Scientist: The target is a muconolactone isomerase domain-containing protein from Actinomycetes.

Target sequence: MPTFMVIATFDPETDLPQMKSVIAEEVAQVKVLQGEGRLTSLHISSARGTVFLGILAEDAAEAQATVQTLPMAKWWAIDVYPTDQPPA

Starting nanobody, numbered sequentially like the target: QVKLEESGGGSVQTGGSLRLTCAASGRTDDVVAMGWFRQAPGKEREFVSGIIVIYGATGYADSVKGRFTISRDNAKNTVDLQMNSLKPEDTAIYYCAASTDIRRAFALDAISYWGQGTQVTVSS

Modelled complex:
């Protein structure tokens, strides 16, 4: 099953109080995806308002749908990148 | 409409420790990051450490990594900076900062609110 790198950037128009109201739900869903093995890495660039997610999925559409189960995704511009494993 | 109040500054010898506390009050709904900047005499204000609300991510300036620890108490709306192994070059006025800019949370020009500052002096 391939790994996708998903780059999620917060919209400049993000409703900050509403976004903050879903933080607990966001953390819970991250744990669900990690427990299912679908979320393999999570990094944030606070300097760019960007979240980097490693997603195991069959294709790009599934990777995007997986990320969109996160409550914060309604405020994200989402870019999905297929990845290749370099030779060992 | 956010007021930031620092406490815990003072004087210590090299190798000593201090703990700074910042309490935020007022309309904090739009605050997405809190942290600390510092300014030594004759220098520009520089980032020290911060916490963003997204997953509780923390950042540190390279010069303080491993020595300083930032923590947040959401119930009290406070952010603490534990400063260990202090050096004379840590001497500065330390400012609490709060950002309402999710995309550039710790950029100096994106800081929306500043505290009045607390002096930290580290002697040889």
């Amino acid at each position: 099953m391939p790994t996708f790198m998903v780059i999620a950037t917060f919209d400049p128009e993000t409703d900050l109080p509403q976004m903050k109201s879903v933080i607990a739900e966001e953390v819970a869903q991250v744990k669900v995806l990690q427990g299912e093995g679908r979320l393999t890495s999570l990094h944030i660039s606070s300097a760019r308002g960007t979240v980097f997610l490693g997603i195991l999925a069959e294709d790009a559409a599934e990777a995007q749908a997986t990320v969109q189960t996160l409550p914060m995704a309604k405020w994200w511009a989402i870019d999905v990148y297929p990845t290749d494993q370099p030779p060992a | 409409q956010v007021k930031l109040e620092e406490s815990g500054g003072g004087s210590v010898q090299t190798g000593g420790s201090l703990r700074l506390t910042c309490a935020a009050s007022g309309r904090t709904d739009d605050v997405v990051a809190m942290g600390w900047f510092r300014q030594a005499p004759g220098k520009e204000r520089e980032f020290v450490s911060g916490i963003i609300v997204i997953y509780g991510a923390t950042g540190y300036a390279d010069s303080v990594k491993g020595r300083f620890t930032i923590s947040r108490d959401n119930a009290k709306n406070t952010v603490d900076l534990q400063m260990n192994s202090l050096k004379p070059e840590d001497t500065a006025i330390y400012y609490c900062a709060a950002s309402t800019d999710i995309r550039r949370a710790f950029a100096l020009d994106a800081i929306s609110y500043w505290g009045q500052g607390t002096q930290v002096t580290v002697s040889s």

Colleague: Nothing here is measured in a lab; structures and outcomes alike are computed predictions.

Scientist: The first nanobody mutant is T28D+V53I+R103S. Thr28 in CDR1 makes a backbone hydrogen bond to target Lys20, and Val53 in CDR2 touches target Ile23. Arg103 in CDR3 lies against target Phe10 and Pro12, pairing backbones with Arg48 and Gly49. How does the mutant compare with the start?

Colleague: It is predicted to bind worse. Asp28 keeps the bond and Ile53 adds contact with Lys20, but Ser103 retains only the Gly49 pairing. Losing arginine's long side chain may be the cost.

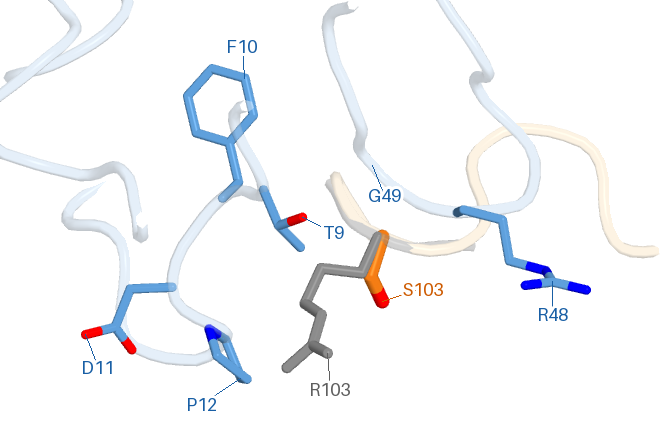
R103S near target Phe10, Pro12, Arg48 and Gly49, with the old side chain gray, the new one orange and target residues blue. Here and below, any dashes link polar atoms that lie close in one sampled model; some don't hold up in repeat predictions, and the text doesn't count them.

Scientist: What's the likely effect of Y55S+A57L+R103Y? In CDR2, Tyr55 hydrogen-bonds to target Glu26 and nestles against Val30, Leu42 and Val51, while Ala57 grazes target Ile44. Arg103 sits as before.

Colleague: Likely a large loss in binding, with no reliable pose. Serine would leave a mostly hydrophobic pocket unfilled, though either of the other changes could contribute.

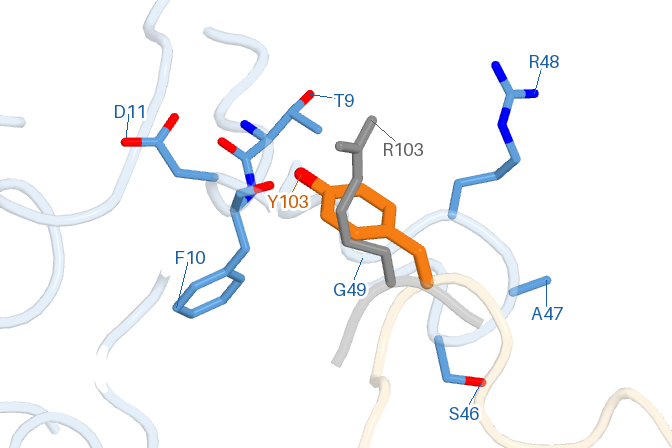
R103Y overlaid on the earlier design's pose, near target Phe10, Arg48 and Gly49.

Scientist: Binder Ile54 rests on target Phe10 and Ile44, next to Tyr55 in its pocket, and Thr100 in CDR3 brushes target Leu16. True or false: I54T+Y55W+T100E would boost affinity.

Colleague: False; predicted affinity drops sharply, and the model cannot place the binder with confidence. Threonine offers less nonpolar surface than isoleucine, and tryptophan may not fit where tyrosine does.

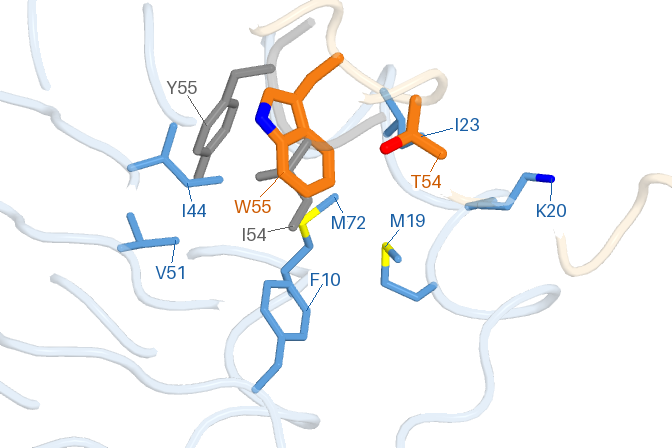
Y55W and I54T overlaid on the earlier design's pose, near target Phe10, Ile44, Val51 and Met72.

Scientist: Does V32T+T100M+A105Q compromise recognition? Binder Val32 leans on target Leu16, which Thr100 only skims, and Ala105 is just within reach of target Ser46.

Colleague: Yes, severely, in the prediction. The new residues keep much the same contacts, but binder Val53 loses target Ile23 and binder Phe106 loses target Ser46. A polar threonine may suit Leu16 poorly, though the contacts don't explain so large a drop.

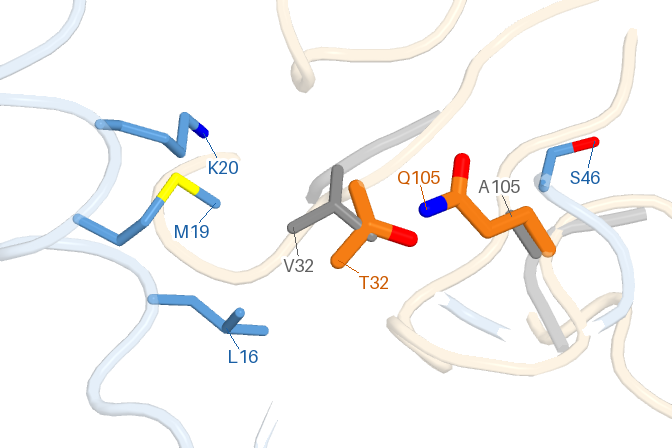
V32T and A105Q near target Leu16 and Ser46.

Scientist: Binder Asp30 lightly touches target Leu16, Pro17 and Lys20, Val32 meets Leu16, and Ile102 sits against target Phe10 and Leu16. Verdict on D30E+V32F+I102V?

Colleague: Predicted to be strongly detrimental. Glu30 only grazes Leu16, Val102 keeps both partners, and Phe32 also reaches target Met19. Elsewhere, binder Tyr55 loses target Val30 and binder Phe106 loses target Ser46, so the bulky ring may be nudging the binder out of position.

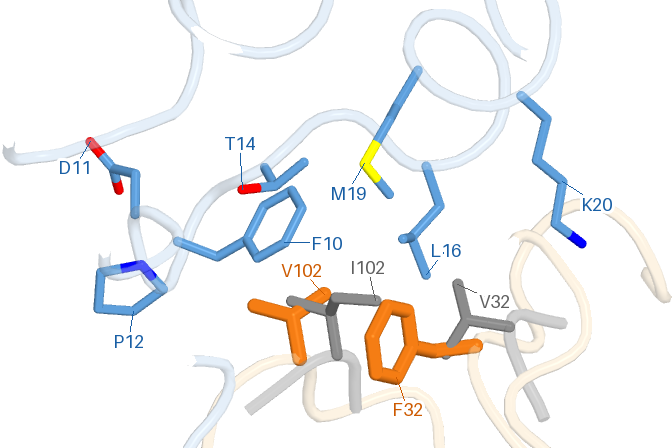
I102V and V32F near target Phe10, Leu16 and Met19.

Scientist: Binder Val31 bonds through its backbone to target Lys20, while Ile52 and Phe106 both rest against target Ser46. Predict the outcome of V31T+I52S+F106Y on complex formation.

Colleague: Complex formation is predicted to be favored, making this the best design so far. Thr31 keeps the Lys20 bond, Ser52 hydrogen-bonds to Ser46, and Tyr106 extends to target Ala47. Binder Val53 shifts from Ile23 to Lys20, and Ala57 settles on Ile44. Hydroxyl groups plausibly suit the polar Ser46 better than plain hydrocarbon does.

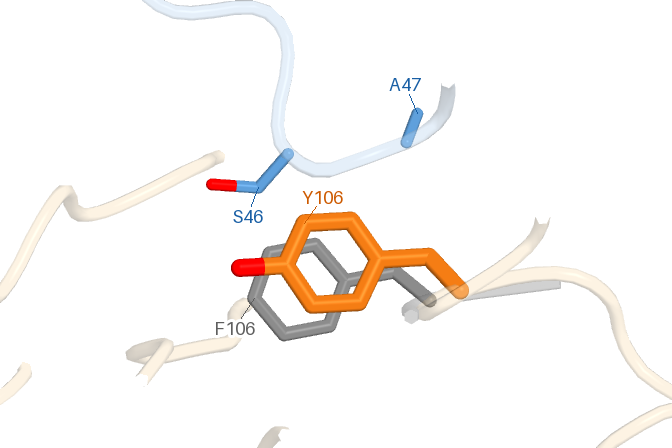
F106Y beside target Ser46 and Ala47.

Scientist: On that design, take D30Y+D101N+L108A. Asp30 still only skims target Leu16, Pro17 and Lys20, and the two CDR3 residues have no lasting target contact. How does binding compare?

Colleague: It is predicted to bind better, so these changes are carried forward too. Tyr30 lies on Pro17, which binder Asp29 leaves, and aromatic rings often pair well with proline. Asn101 and Ala108 make no stable contact, but binder Ala105 gains a backbone bond with target Ala47, so they may help by reshaping the loop.

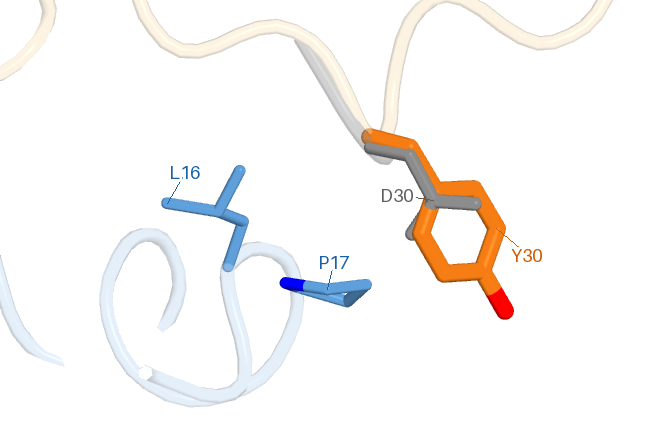
D30Y beside target Leu16 and Pro17.

Scientist: What's the likely effect of D29Y+Y55F+R103K? Asp29's backbone bonds to target Lys20. Tyr55 bonds to target Glu26, in a pocket now including Ile44 and Met72, and Arg103 touches target Thr9 and Pro12.

Colleague: Likely a large loss in binding. Tyr29 keeps its bond and adds Pro17, but Lys103 loses Thr9, and Phe55 loses the Glu26 bond along with Leu42, Val51 and Met72. The pairing of Ala105 with target Ala47 also goes. Tyrosine's hydroxyl may be what holds the ring in place.

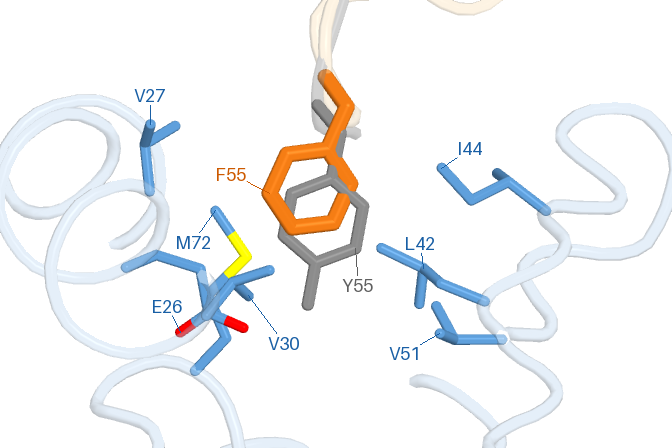
Y55F among target Glu26, Val30, Leu42, Ile44, Val51 and Met72.

Scientist: Binder Thr31 bonds to target Lys20. Ile102 now contacts target Phe10, Pro12 and Thr14 and pairs backbones with Gly49, while Arg103 covers Thr9 and Pro12. True or false: T31I+I102L+R103N would raise affinity.

Colleague: False; predicted affinity goes down. Ile31 keeps its bond, Leu102 trades Pro12 for Leu16 and Met19, and Asn103 bonds to the backbone of target Phe10 and Arg48. Neither CDR3 residue now covers Pro12, which may outweigh the new bonds.

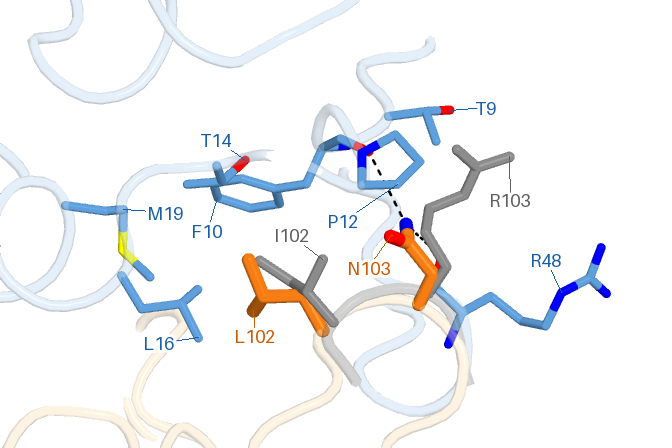
I102L and R103N near target Phe10, Pro12, Leu16, Met19 and Arg48.

Scientist: Does A57F+I102Y+A105Y compromise recognition? Binder Ala57 touches target Ile44, while Ile102 and Ala105 pair backbones with target Gly49 and Ala47, respectively.

Colleague: Yes, predicted recognition suffers greatly, and no dependable pose emerges. Backbone pairing needs the chains to come close, and these rings probably get in the way.

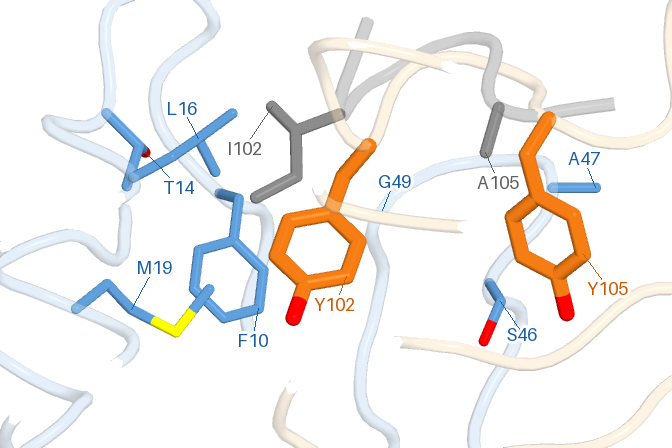
I102Y and A105Y overlaid on the earlier design's pose, near target Phe10, Ala47 and Gly49.

Scientist: Verdict on V53M+A57M+I102Y? Binder Val53 rests on target Met19 and Lys20, Ala57 on Ile44, and Ile102 on Phe10, Pro12 and Thr14.

Colleague: Very detrimental in the prediction, with the binder's placement again uncertain. Crowding is plausible, but both mutants with Tyr102 also enlarge position 57, so the blame cannot be divided.

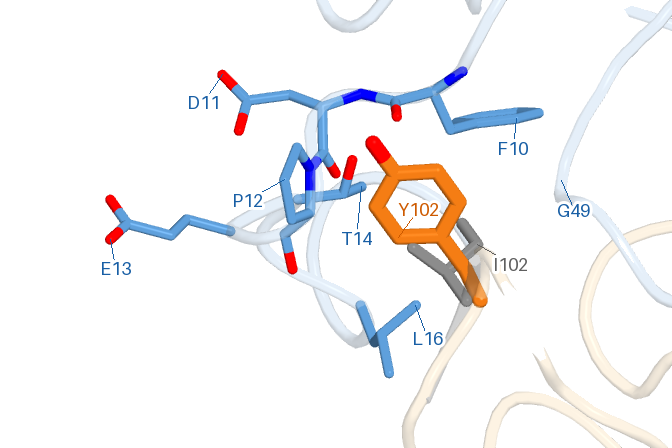
I102Y overlaid on the earlier design's pose, near target Phe10, Pro12, Thr14 and Gly49.

Scientist: Predict the outcome of D29Q+V53A+Y55N. Binder Asp29 and Val53 both meet target Lys20, and Tyr55 fills the pocket by target Glu26.

Colleague: Complex formation is predicted to be heavily disfavored, without a trustworthy pose. Asparagine can hydrogen-bond, but it is probably too short and polar to replace the ring, and alanine would cover less of Lys20.

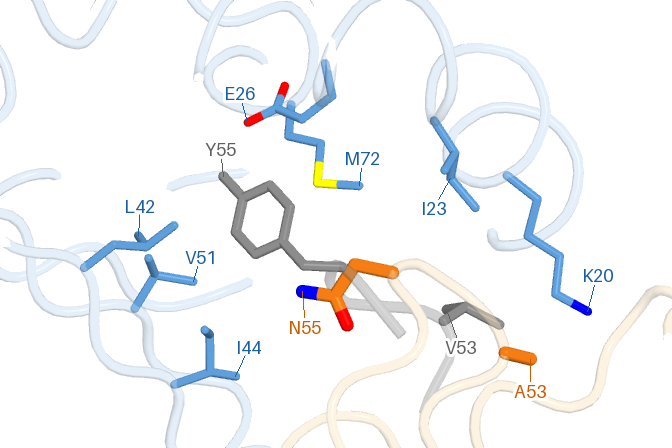
Y55N and V53A overlaid on the earlier design's pose, near target Lys20, Glu26 and Leu42.

Scientist: How does I54F+Y55F+Y106I compare with the best design so far? Binder Ile54 contacts target Phe10 and Ile44, Tyr55 bonds to Glu26, and Tyr106 lies across Ser46 and Ala47.

Colleague: It is predicted to bind much worse. Phe54 adds Ser46, Phe55 again lacks the Glu26 bond, and Ile106 keeps only Ala47. Binder Ile102 loses its Gly49 pairing, and Ala105 switches its pairing from Ala47 to Ser46, suggesting that CDR3 slips along the target.

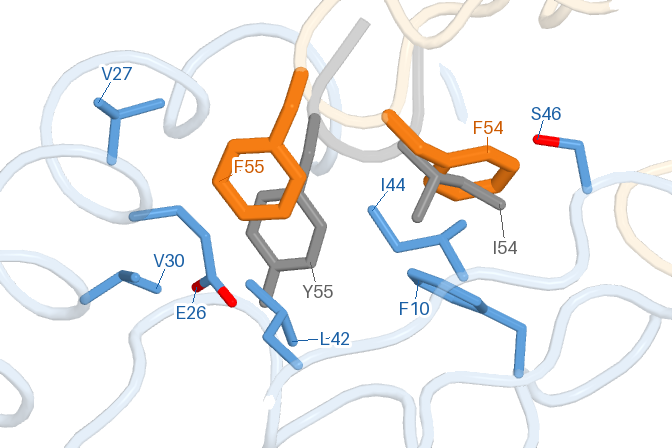
Y55F and I54F near target Phe10, Glu26, Ile44 and Ser46.

Scientist: What's the likely effect of T31V+S52L+Y106F? Thr31 holds the backbone bond to target Lys20, Ser52 now only brushes target Ser46, and Tyr106 spans Ser46 and Ala47.

Colleague: Likely a loss in binding. Val31 keeps the bond and Leu52 presses on Ile44 and Ser46, but Phe106 misses Ala47. Binder Ala57 loses Ile44, and Ile102 loses Pro12 and Thr14. This nearly reverses V31T+I52S+F106Y, supporting the value of that more polar trio without singling out a member.

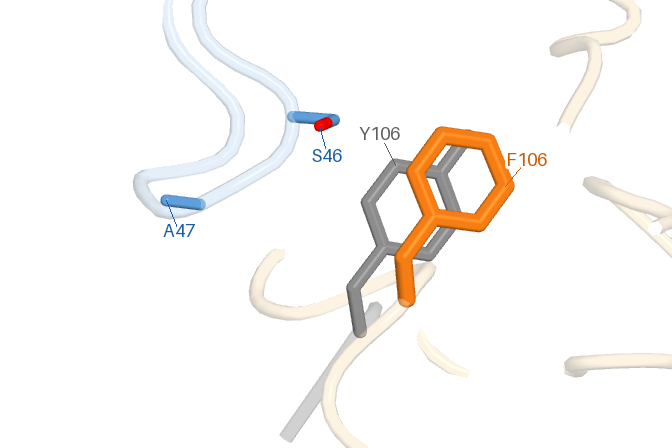
Y106F beside target Ser46 and Ala47.

Scientist: Binder Tyr30 lies on target Pro17, Val53 on Met19 and Lys20, and Thr100 skims Leu16. True or false: Y30F+V53D+T100K would boost affinity.

Colleague: True, predicted affinity goes up, and this becomes the best design so far. Phe30 stays on Pro17, Lys100 remains peripheral, and Asp53 forms a salt bridge with Lys20. That charge pairing is a plausible cause, though it is not isolated. Binder Asp29 loses its Lys20 bond and Tyr106 leaves Ser46, while Arg103 gains a bond to target Arg48's backbone.

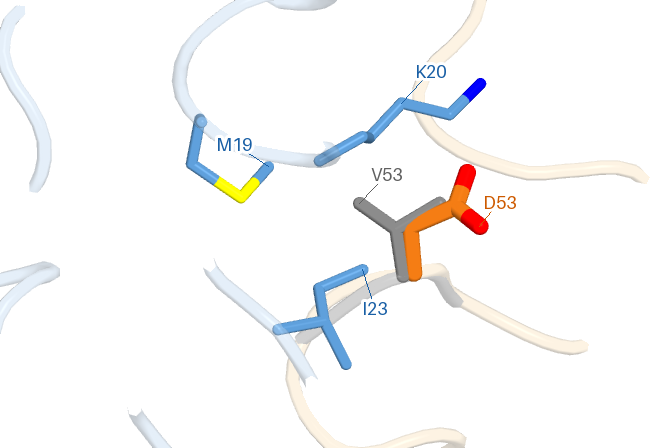
V53D near target Met19, Lys20 and Ile23.

Scientist: From there, does T31S+I54F+Y106Q compromise recognition? Thr31 bonds to target Lys20, Ile54 sits on Phe10 and Ile44, and Tyr106 touches Ala47.

Colleague: Yes, a steep decline is predicted. Ser31 and Gln106 keep their contacts, and Phe54 spreads to target Met19, Ser46 and Met72. But binder Tyr55 loses Met72, Ile102 loses Pro12, and Ala105 no longer rests against Ala47. The larger ring may gain its contacts at its neighbors' expense.

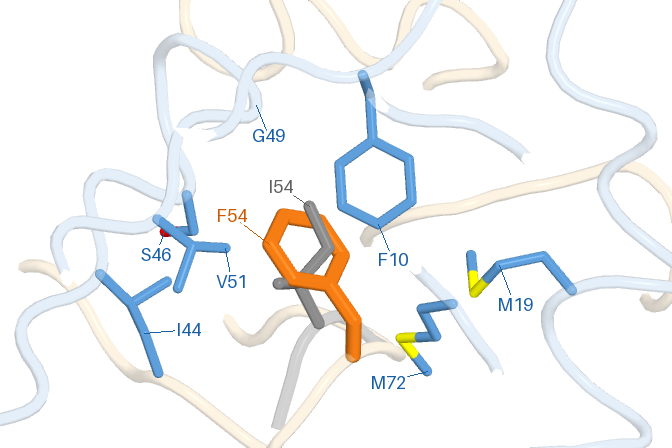
I54F among target Phe10, Met19, Ile44, Ser46 and Met72.

Scientist: Verdict on D29L+R103N+A105W? Asp29 now only grazes target Leu16, Pro17 and Lys20. Arg103 covers target Thr9, Phe10 and Pro12 and bonds to Arg48's backbone, despite their like charges. Ala105 pairs with target Ala47.

Colleague: Predicted to be highly detrimental. Leu29 reaches Pro17, but Asn103 rests only on Arg48, and Trp105 swaps the Ala47 pairing for a bond to Ser46's backbone. Binder Ile54 loses Ile44, and Tyr55 loses Leu42 and Met72. Any relief of charge repulsion seems outweighed by the poorer fit.

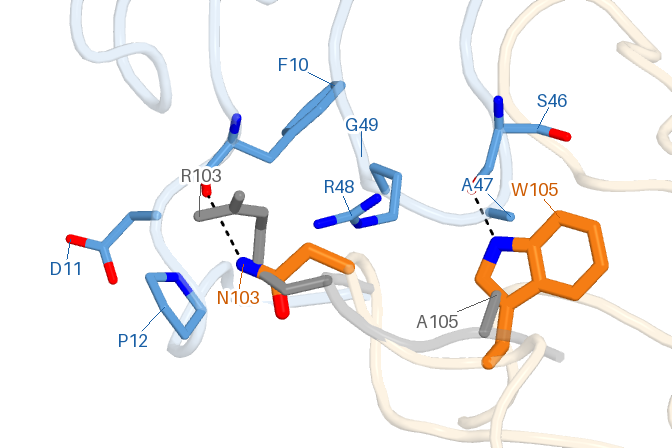
R103N and A105W near target Phe10, Pro12, Ser46, Ala47 and Arg48.

Scientist: Which design is best overall?

Colleague: The one carrying D30F+V31T+I52S+V53D+T100K+D101N+F106Y+L108A. It is predicted to bind far better than the start, with a confidently modelled interface.

Its sequence: QVKLEESGGGSVQTGGSLRLTCAASGRTDFTVAMGWFRQAPGKEREFVSGISDIYGATGYADSVKGRFTISRDNAKNTVDLQMNSLKPEDTAIYYCAASKNIRRAYAADAISYWGQGTQVTVSS

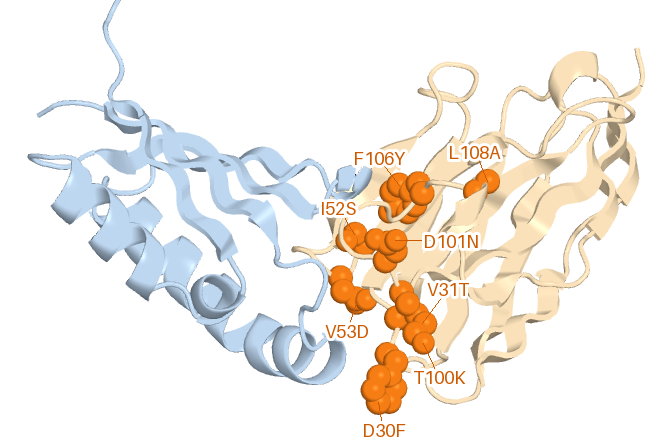
The whole final complex, with the target pale blue, the binder pale orange and side chains that differ from the start as orange spheres.

Scientist: What does this target want from a binder?

Colleague: The changes come in groups, so each preference is an inference. In CDR2, the predictions favor tyrosine at binder position 55, filling the pocket of target Val30, Leu42, Ile44, Val51 and Met72 while bonding to Glu26. Beside it, they favor isoleucine at 54 against target Phe10 and Ile44, and small residues at 52 and 57.

Along the target's helix, they favor an acidic binder residue at 53 for Lys20, backbone bonds to that lysine from Thr28 and Thr31, an aromatic ring at 30 on Pro17, and valine at 32 on Leu16. In CDR3, they favor Ile102 and Arg103 covering target Phe10 and Pro12, with Ala105 and Tyr106 at target Ala47 and backbone bonds running from Ala47 to Gly49.

They argue against replacing binder Tyr55 or Arg103, even with similar residues, and against added bulk at 54, 57, 102 or 105. Extra contacts are not enough when they displace those already in place.